The target is a STAS domain-containing protein from a Planctomycetota bacterium.

Target sequence, possibly one domain of the protein: MGNVANWQREKRLNIPGAALQVAEREHAVVLTVTGEAGLAGLWKSLEPFIETGKKGFVIDLGQMRYLNSTSIAAILTARNRATAHGCRLVVANLTDSIRSVFRILKLERLFDLELGLDAAVQALR

Starting nanobody, numbered sequentially along the chain: EVQLVESGGGLVQPGGSLRLSCAASGGFSNSDIFGWFRQAPGKEREFVAAILVVIGYPAYADSVKGRFTISADNSKNTAYLQMNSLKPEDTAVYYCAKLRFGPLTDWGQGTLVTVSS

Predicted structure:
């Protein structure tokens, strides 16, 4: 289960509610989203790990039944900024409904939409 | 709650241009995704273009990329599809759609585009 203690190091931001759980793995950081509020400020959640040298991030969406466009935009923004910092961001455990929206938006060009969590971690190796 | 009204369709010669409009009576939200779809006679409805309004991110079907441009004007609560270099294969009823949740989509009534000499 993820540890949200890292949120307390962000001096200028209110920590979102418990809608995001973080687990560090050997070569990747897994961010498990438990609600759309956890995607607000997603980039800010990644920055401390990038500063410590982490290069790979998994956004686990397995607990999400839908995403609105603001949430999808947050994922895109975080992916683009991560790429600009030499990092990789992947998504995992998409439900069929979320996958369909991603396909409409042609996001399969940016993300592999079929990854389970273990495969997503391995893809970052 | 939201009504979508397409306009701008008509008859145009191959190589011509049209601009379709989709007026959203409930207004635009930063959370909105707008899409254009089309249906030719005897075919299934197919994706044409979509825009993630909050950041202006567009997506296009391969068959229209480079020829069509999707945009949105929040001050007019309207999404647009600029269609250039039109081909007879583009003949279809064009539908504006608002994507809110996974399988849910709000649809307009459609506007006919006919490309023929």
């Amino acid at each position: 289960m993820g540890n949200v203690a890292n949120w307390q190091r962000e001096k200028r931001l209110n920590i979102p509610g418990a809608a995001l759980q973080v687990a560090e793995r050997e070569h990747a950081v897994v961010l498990t989203v438990t609600g759309e509020a956890g995607l607000a400020g997603l980039w800010k959640s990644l920055e401390p790990f990038i500063e410590t040298g982490k290069k790979g991030f998994v956004i686990d969406l397995g607990q999400m039944r839908y995403l609105n466009s603001t949430s999808i935009a947050a994922i895109l923004t975080a992916r683009n900024r991560a790429t600009a910092h030499g990092c990789r961001l992947v998504v995992a455990n998409l439900t069929d409904s979320i996958r369909s929206v991603f396909r409409i938006l042609k996001l399969e060009r940016l993300f592999d939409l079929e990854l389970g969590l273990d495969a997503a971690v391995q893809a970052l190796r | 709650e939201v009504q979508l009204v397409e306009s701008g369709g008509g008859l145009v010669q191959p190589g011509g241009s049209l601009r379709l409009s989709c007026a959203a009576s409930g207004g635009f939200s930063n959370s909105d995704i707008f899409g254009w779809f089309r249906q030719a006679p005897g075919k299934e409805r197919e994706f044409v273009a979509a825009i993630l309004v909050v950041i202006g991110y567009p997506a296009y079907a391969d068959s229209v990329k480079g020829r069509f441009t999707i945009s949105a004007d929040n001050s007019k609560n309207t999404a647009y599809l600029q269609m250039n270099s039109l081909k007879p294969e583009d003949t279809a009823v064009y539908y504006c759609a608002k994507l809110r949740f996974g399988p849910l989509t709000d649809w307009g009534q459609g506007t006919l585009v006919t490309v023929s000499s």

Every structure and binding outcome here is a prediction drawn from a computed model of the interface, and none has been measured.

## Candidate 1: position 102

Changing G to N at position 102, in the binder's CDR3, leaves predicted binding about the same. Neither version settles into a reliable placement on the target, so there are no contacts to compare. The starting design remains the template, meaning the best design so far and the base for the next change.

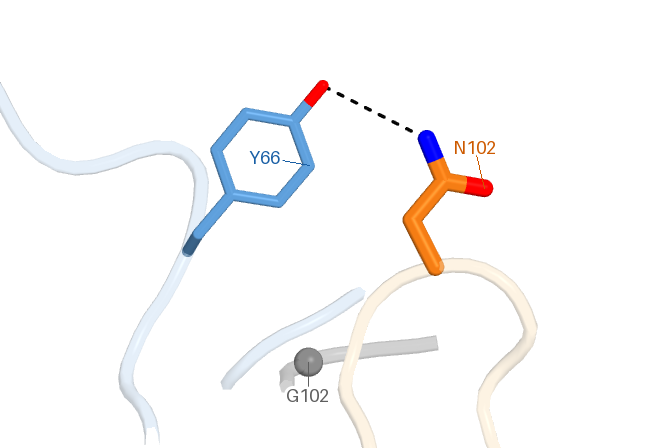
G to N at position 102 near target Y66, with the old binder laid onto the new pose, the old residue gray, the new one orange and the target blue. In every panel, a dashed line is a polar contact in that particular model; the text goes by what most predictions agree on, which may be fewer bonds.

## Candidate 2: position 52

L to M at position 52, in CDR2, is expected to hurt. Methionine is still hydrophobic, but longer and more flexible than leucine. With no dependable model of either complex, contacts cannot explain the loss. The template keeps L52.

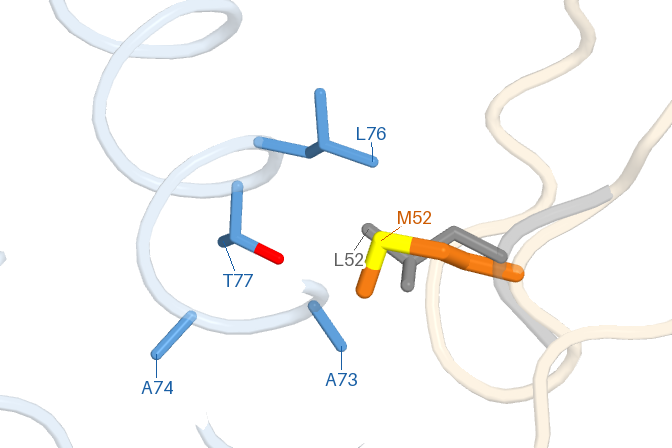
L to M at position 52 with target A73, A74, L76 and T77, the old binder laid onto the new pose.

## Candidate 3: position 99

With L to I at position 99, in CDR3, predicted binding is stronger. The nanobody now takes up a well-defined position, in which its I99 just grazes target I104.

That light contact hardly explains the gain. Isoleucine is the same size as leucine but branches closer to the backbone, so it may steady the loop in a shape that suits the target. This candidate becomes the template.

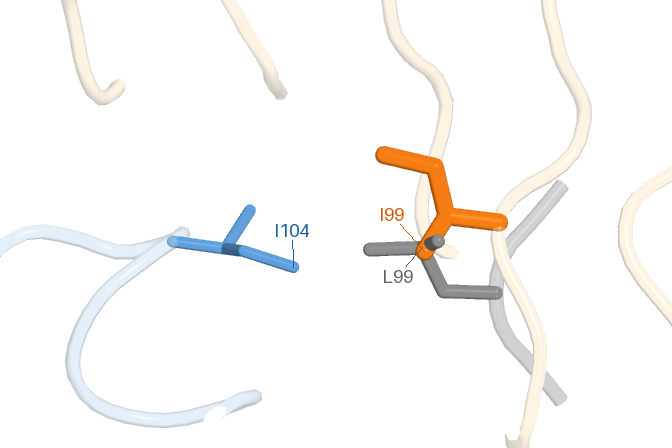
L to I at position 99 beside target I104.

## Candidate 4: position 57

Y to N at position 57, in CDR2, is strongly disfavored by the calculation. The template's tyrosine lies against target L76, L107 and L110, while the asparagine version cannot be placed reliably.

An aromatic ring offers these leucines a broad nonpolar face, which a short, polar amide probably cannot replace. Y57 stays.

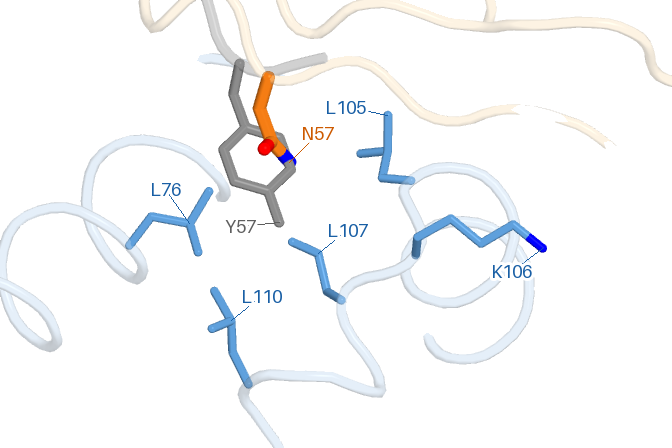
Y to N at position 57 among target L76, L105, K106, L107 and L110.

## Candidate 5: positions 59 and 101

This candidate combines A to W at position 59, in CDR2, with F to L at position 101, in CDR3, and predicted binding is much weaker. Binder A59 had rested against target L105 and K106, and binder F101 against target Y66 and S97. Afterward there is no trustworthy bound arrangement.

Tryptophan may be too large for a site that fits a methyl group, but neither change is tested alone, so the blame cannot be assigned. Both are dropped.

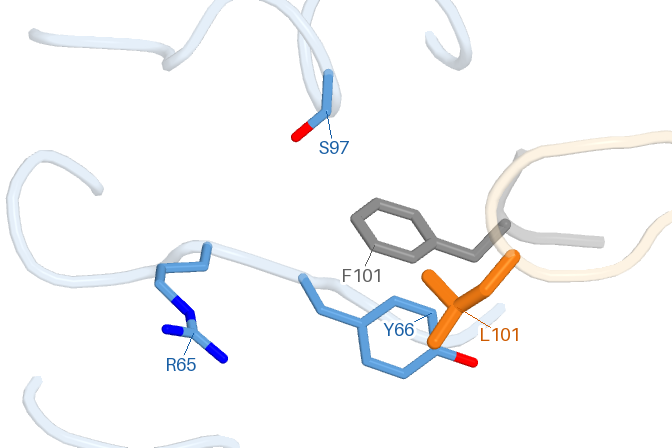
F to L at position 101 with target R65, Y66 and S97, the variant laid onto the template's pose.

## Candidate 6: position 101

For F to Q at position 101, the predicted effect is positive. Glutamine keeps the contacts with target Y66 and S97, adds one with target V101, and forms a hydrogen bond to the backbone of target L67. Elsewhere, binder I33 loses contact with target S69, and binder F47 with target I104.

The site seems to suit a slender side chain whose polar tip can pair with exposed backbone, something a phenyl ring cannot offer. Q101 is carried forward.

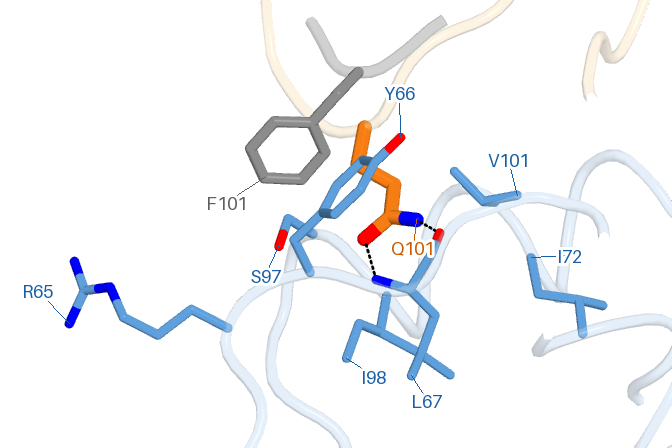
F to Q at position 101 among target residues including Y66, L67, S97 and V101.

## Candidate 7: positions 57 and 102

Pairing Y to N at position 57 with G to D at position 102 is expected to hurt badly. In the template, Y57 covers target L76 and L107, and G102 brushes target S97. The variant has no dependable placement.

The same change at 57 already caused a large predicted loss in candidate 4 and could be sufficient here, so this says little about aspartate at 102. The template is unchanged.

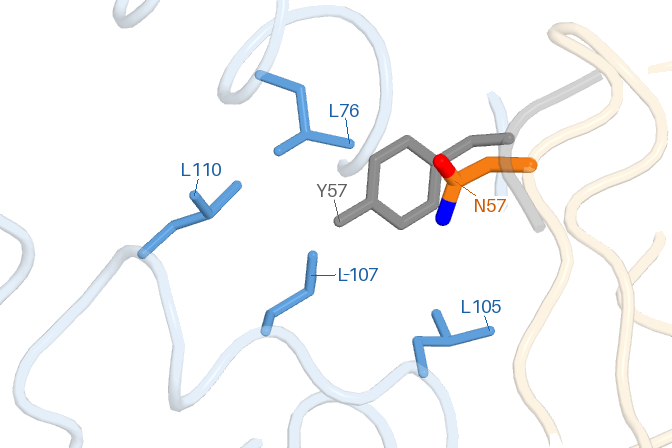
Y to N at position 57 with target L76, L105, L107 and L110.

## Candidate 8: position 31

S to L at position 31, in CDR1, is roughly neutral in the calculation. Both residues make a hydrogen bond to target S69 through their own backbone. That bond does not need the serine hydroxyl, which probably explains why such a different side chain is tolerated. The change is not adopted.

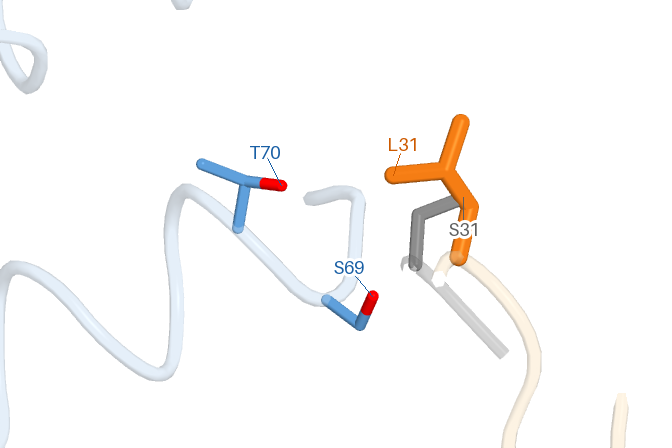
S to L at position 31 beside target S69 and T70.

## Candidate 9: position 55

Predicted binding is far weaker after I to F at position 55, in CDR2. Isoleucine sits against A73 on a target helix, and with phenylalanine the model no longer finds a convincing complex.

Both side chains are hydrophobic, so shape is the likely problem: the larger, rigid ring may not fit against this stretch of helix. I55 is retained.

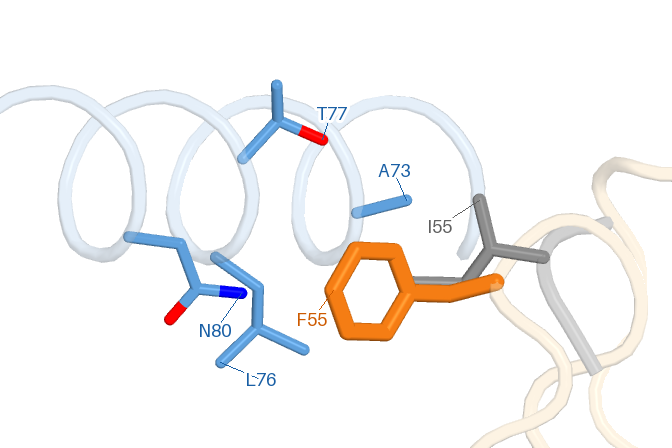
I to F at position 55 with target A73, L76, T77 and N80.

## Candidate 10: positions 103 and 105

Two CDR3 changes, P to G at position 103 and T to K at position 105, are together strongly favored by the calculation. Neither old residue has a consistent target contact. The binder's new G103 lightly meets target S97, S100, V101 and I104, and its K105 just reaches target I104.

The effects spread to other loops. Binder I33 regains target S69 and binder I55 picks up target L76, although binder Q101 loses target V101. Replacing rigid proline with glycine may let CDR3 relax along the target helix and the whole nanobody seat better, but the lysine's share cannot be separated out. Both changes enter the template.

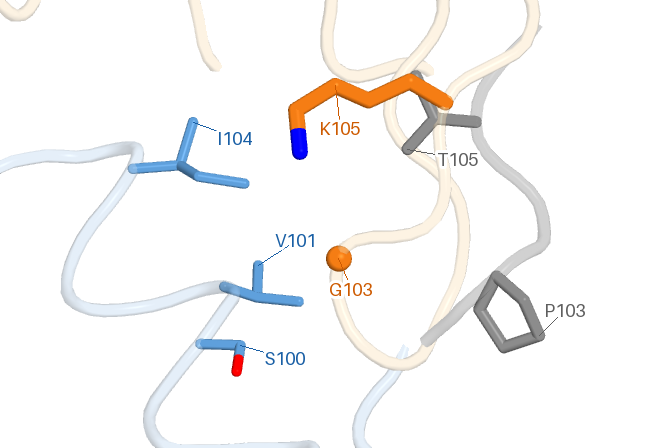
P to G at position 103 and T to K at position 105 with target S100, V101 and I104, the old binder laid onto the new pose.

## Candidate 11: position 57

Y to F at position 57 makes little difference to predicted binding. Phenylalanine keeps the contacts with target L76 and L107 and also reaches L110.

Set beside the asparagine result, this suggests that the ring does the work on the leucine patch and the hydroxyl is dispensable. With no clear gain, the template keeps tyrosine.

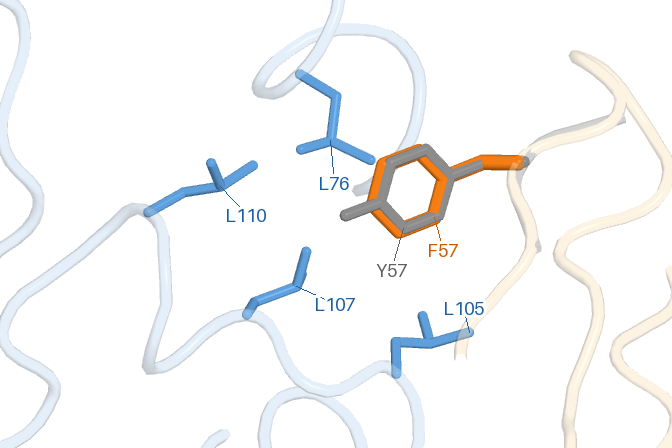
Y to F at position 57 among target L76, L105, L107 and L110.

## Candidate 12: positions 31 and 51

The combination of S to A at position 31, in CDR1, and I to L at position 51, in CDR2, is expected to help. Binder A31 preserves the backbone hydrogen bond to target S69, and binder L51 has the same marginal contact with target L105 as isoleucine did.

These contacts do not explain the improvement, and neither change can be credited individually. The pair is carried into the template.

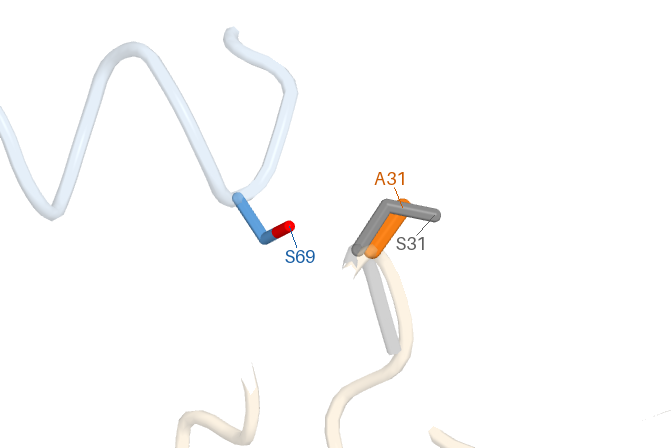
S to A at position 31 beside target S69.

## Candidate 13: position 30

The predicted effect of N to S at position 30, in CDR1, is strongly negative. Asparagine only skims target S69, and serine makes no lasting contact. Over in CDR3, binder G102 loses its backbone hydrogen bond to target S97, while binder Q101 gains hydrogen bonds to target S97 and the backbones of R65 and L67.

The local loss seems too small to account for this outcome. N30 may instead support a CDR1 shape that affects how the whole binder sits. Extra hydrogen bonds evidently do not guarantee stronger predicted binding, and N30 stays.

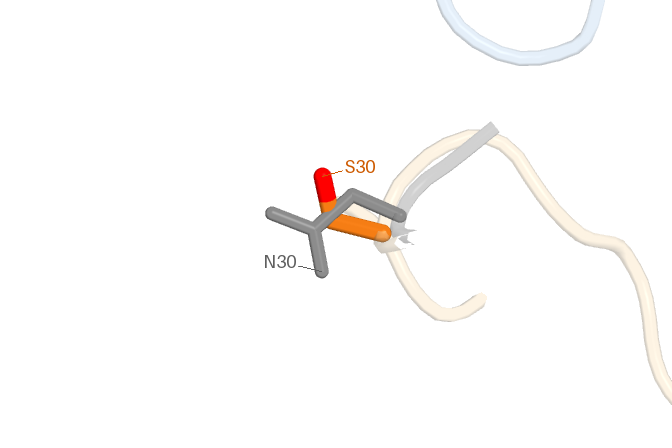
N to S at position 30, with no target residue close enough to be drawn.

## Candidate 14: position 52

L to V at position 52 is heavily disfavored by the calculation. The template's leucine spans target S69, A73 and L105, bridging two helices, whereas valine leaves the binding orientation uncertain.

Valine is probably too short to make that bridge. Methionine was also disfavored, though on the starting design, so the site appears to prefer leucine's particular reach and branching. The change is discarded.

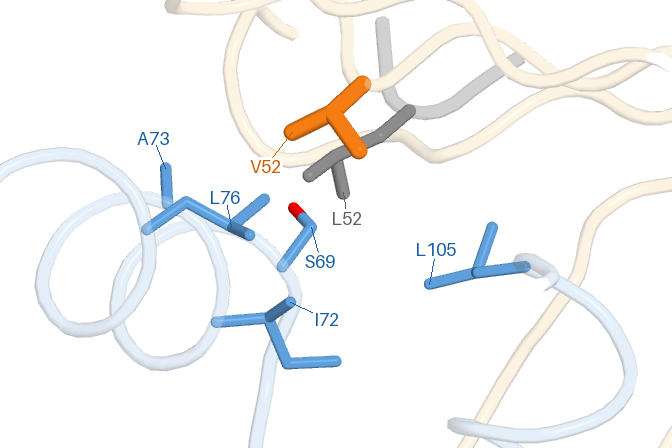
L to V at position 52 with target S69, I72, A73, L76 and L105.

## Candidate 15: positions 102 and 105

With G to P at position 102 and K to N at position 105, predicted binding is much weaker. The binder's P102 rests on target S100, but the backbone hydrogen bond from G102 to target S97 is gone. Binder N105 loses lysine's faint contact with target I104, while binder Y57 gains target L110.

Proline restricts the backbone and has no amide hydrogen to donate, making it a plausible culprit, although the change at 105 may also contribute. Neither is kept.

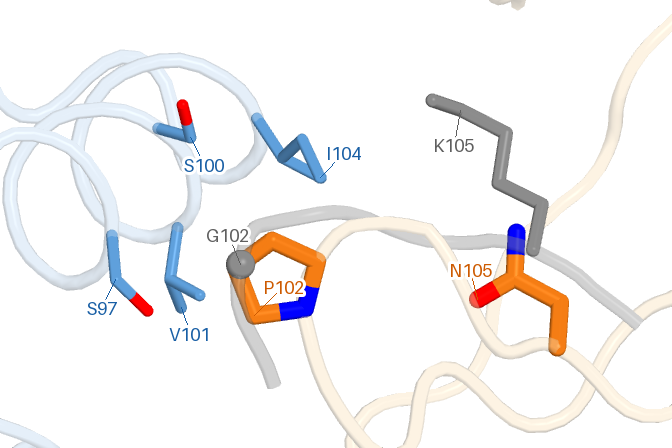
G to P at position 102 and K to N at position 105 with target S97, S100, V101 and I104.

## Candidate 16: positions 55 and 99

I to V at position 55, together with I to S at position 99, is expected to hurt a great deal. In the template, I55 lies against target A73 and L76, and I99 now sits snugly on target I104. The variant cannot be positioned with any certainty.

Both changes remove nonpolar surface from hydrophobic contacts, which probably explains the loss, though their separate costs are unknown. The template keeps both isoleucines.

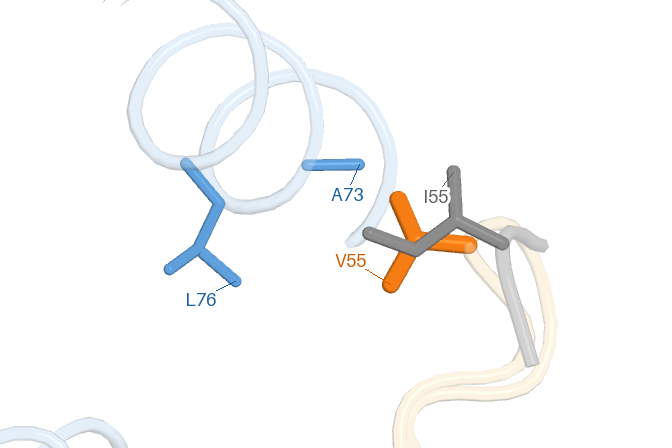
I to V at position 55 with target A73 and L76, the variant laid onto the template's pose.

## The resulting design and what the target wants

The best design overall is candidate 12, with a confidently modelled interface and far stronger predicted binding than the start. It carries S to A at position 31, I to L at 51, L to I at 99, F to Q at 101, P to G at 103 and T to K at 105.

Final sequence: EVQLVESGGGLVQPGGSLRLSCAASGGFSNADIFGWFRQAPGKEREFVAALLVVIGYPAYADSVKGRFTISADNSKNTAYLQMNSLKPEDTAVYYCAKIRQGGLKDWGQGTLVTVSS

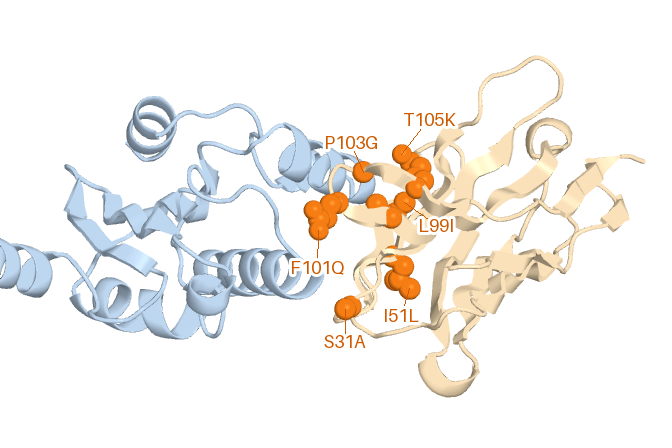
The whole final complex, with the target pale blue, the binder pale orange and the side chains that differ from the start shown as orange spheres.

The predictions favor a closely fitted hydrophobic surface over target A73, L76, L105 and L107, supplied mainly by CDR2. On the binder, that means leucine at 52, isoleucine at 55 and an aromatic ring, Y or F, at 57. Binder I33, F47 and A59 extend this surface across target S69, L105 and K106. In the framework, D62 forms a salt bridge with target R109 while K65 puts a like charge nearby, though neither was varied.

In CDR3, the calculation favors isoleucine at 99 against target I104, glutamine at 101 against target Y66, and G103 with K105 as a pair, with G102 supplying a backbone hydrogen bond to target S97. In CDR1, it prefers asparagine to serine at 30, while position 31 meets target S69 through its backbone and tolerates several side chains.

The predictions argue against a small polar residue at 57, a bulky ring at 55, and valine or methionine at 52. Tryptophan at 59, proline at 102 and smaller side chains at 55 and 99 also look risky, although each was seen only alongside another change.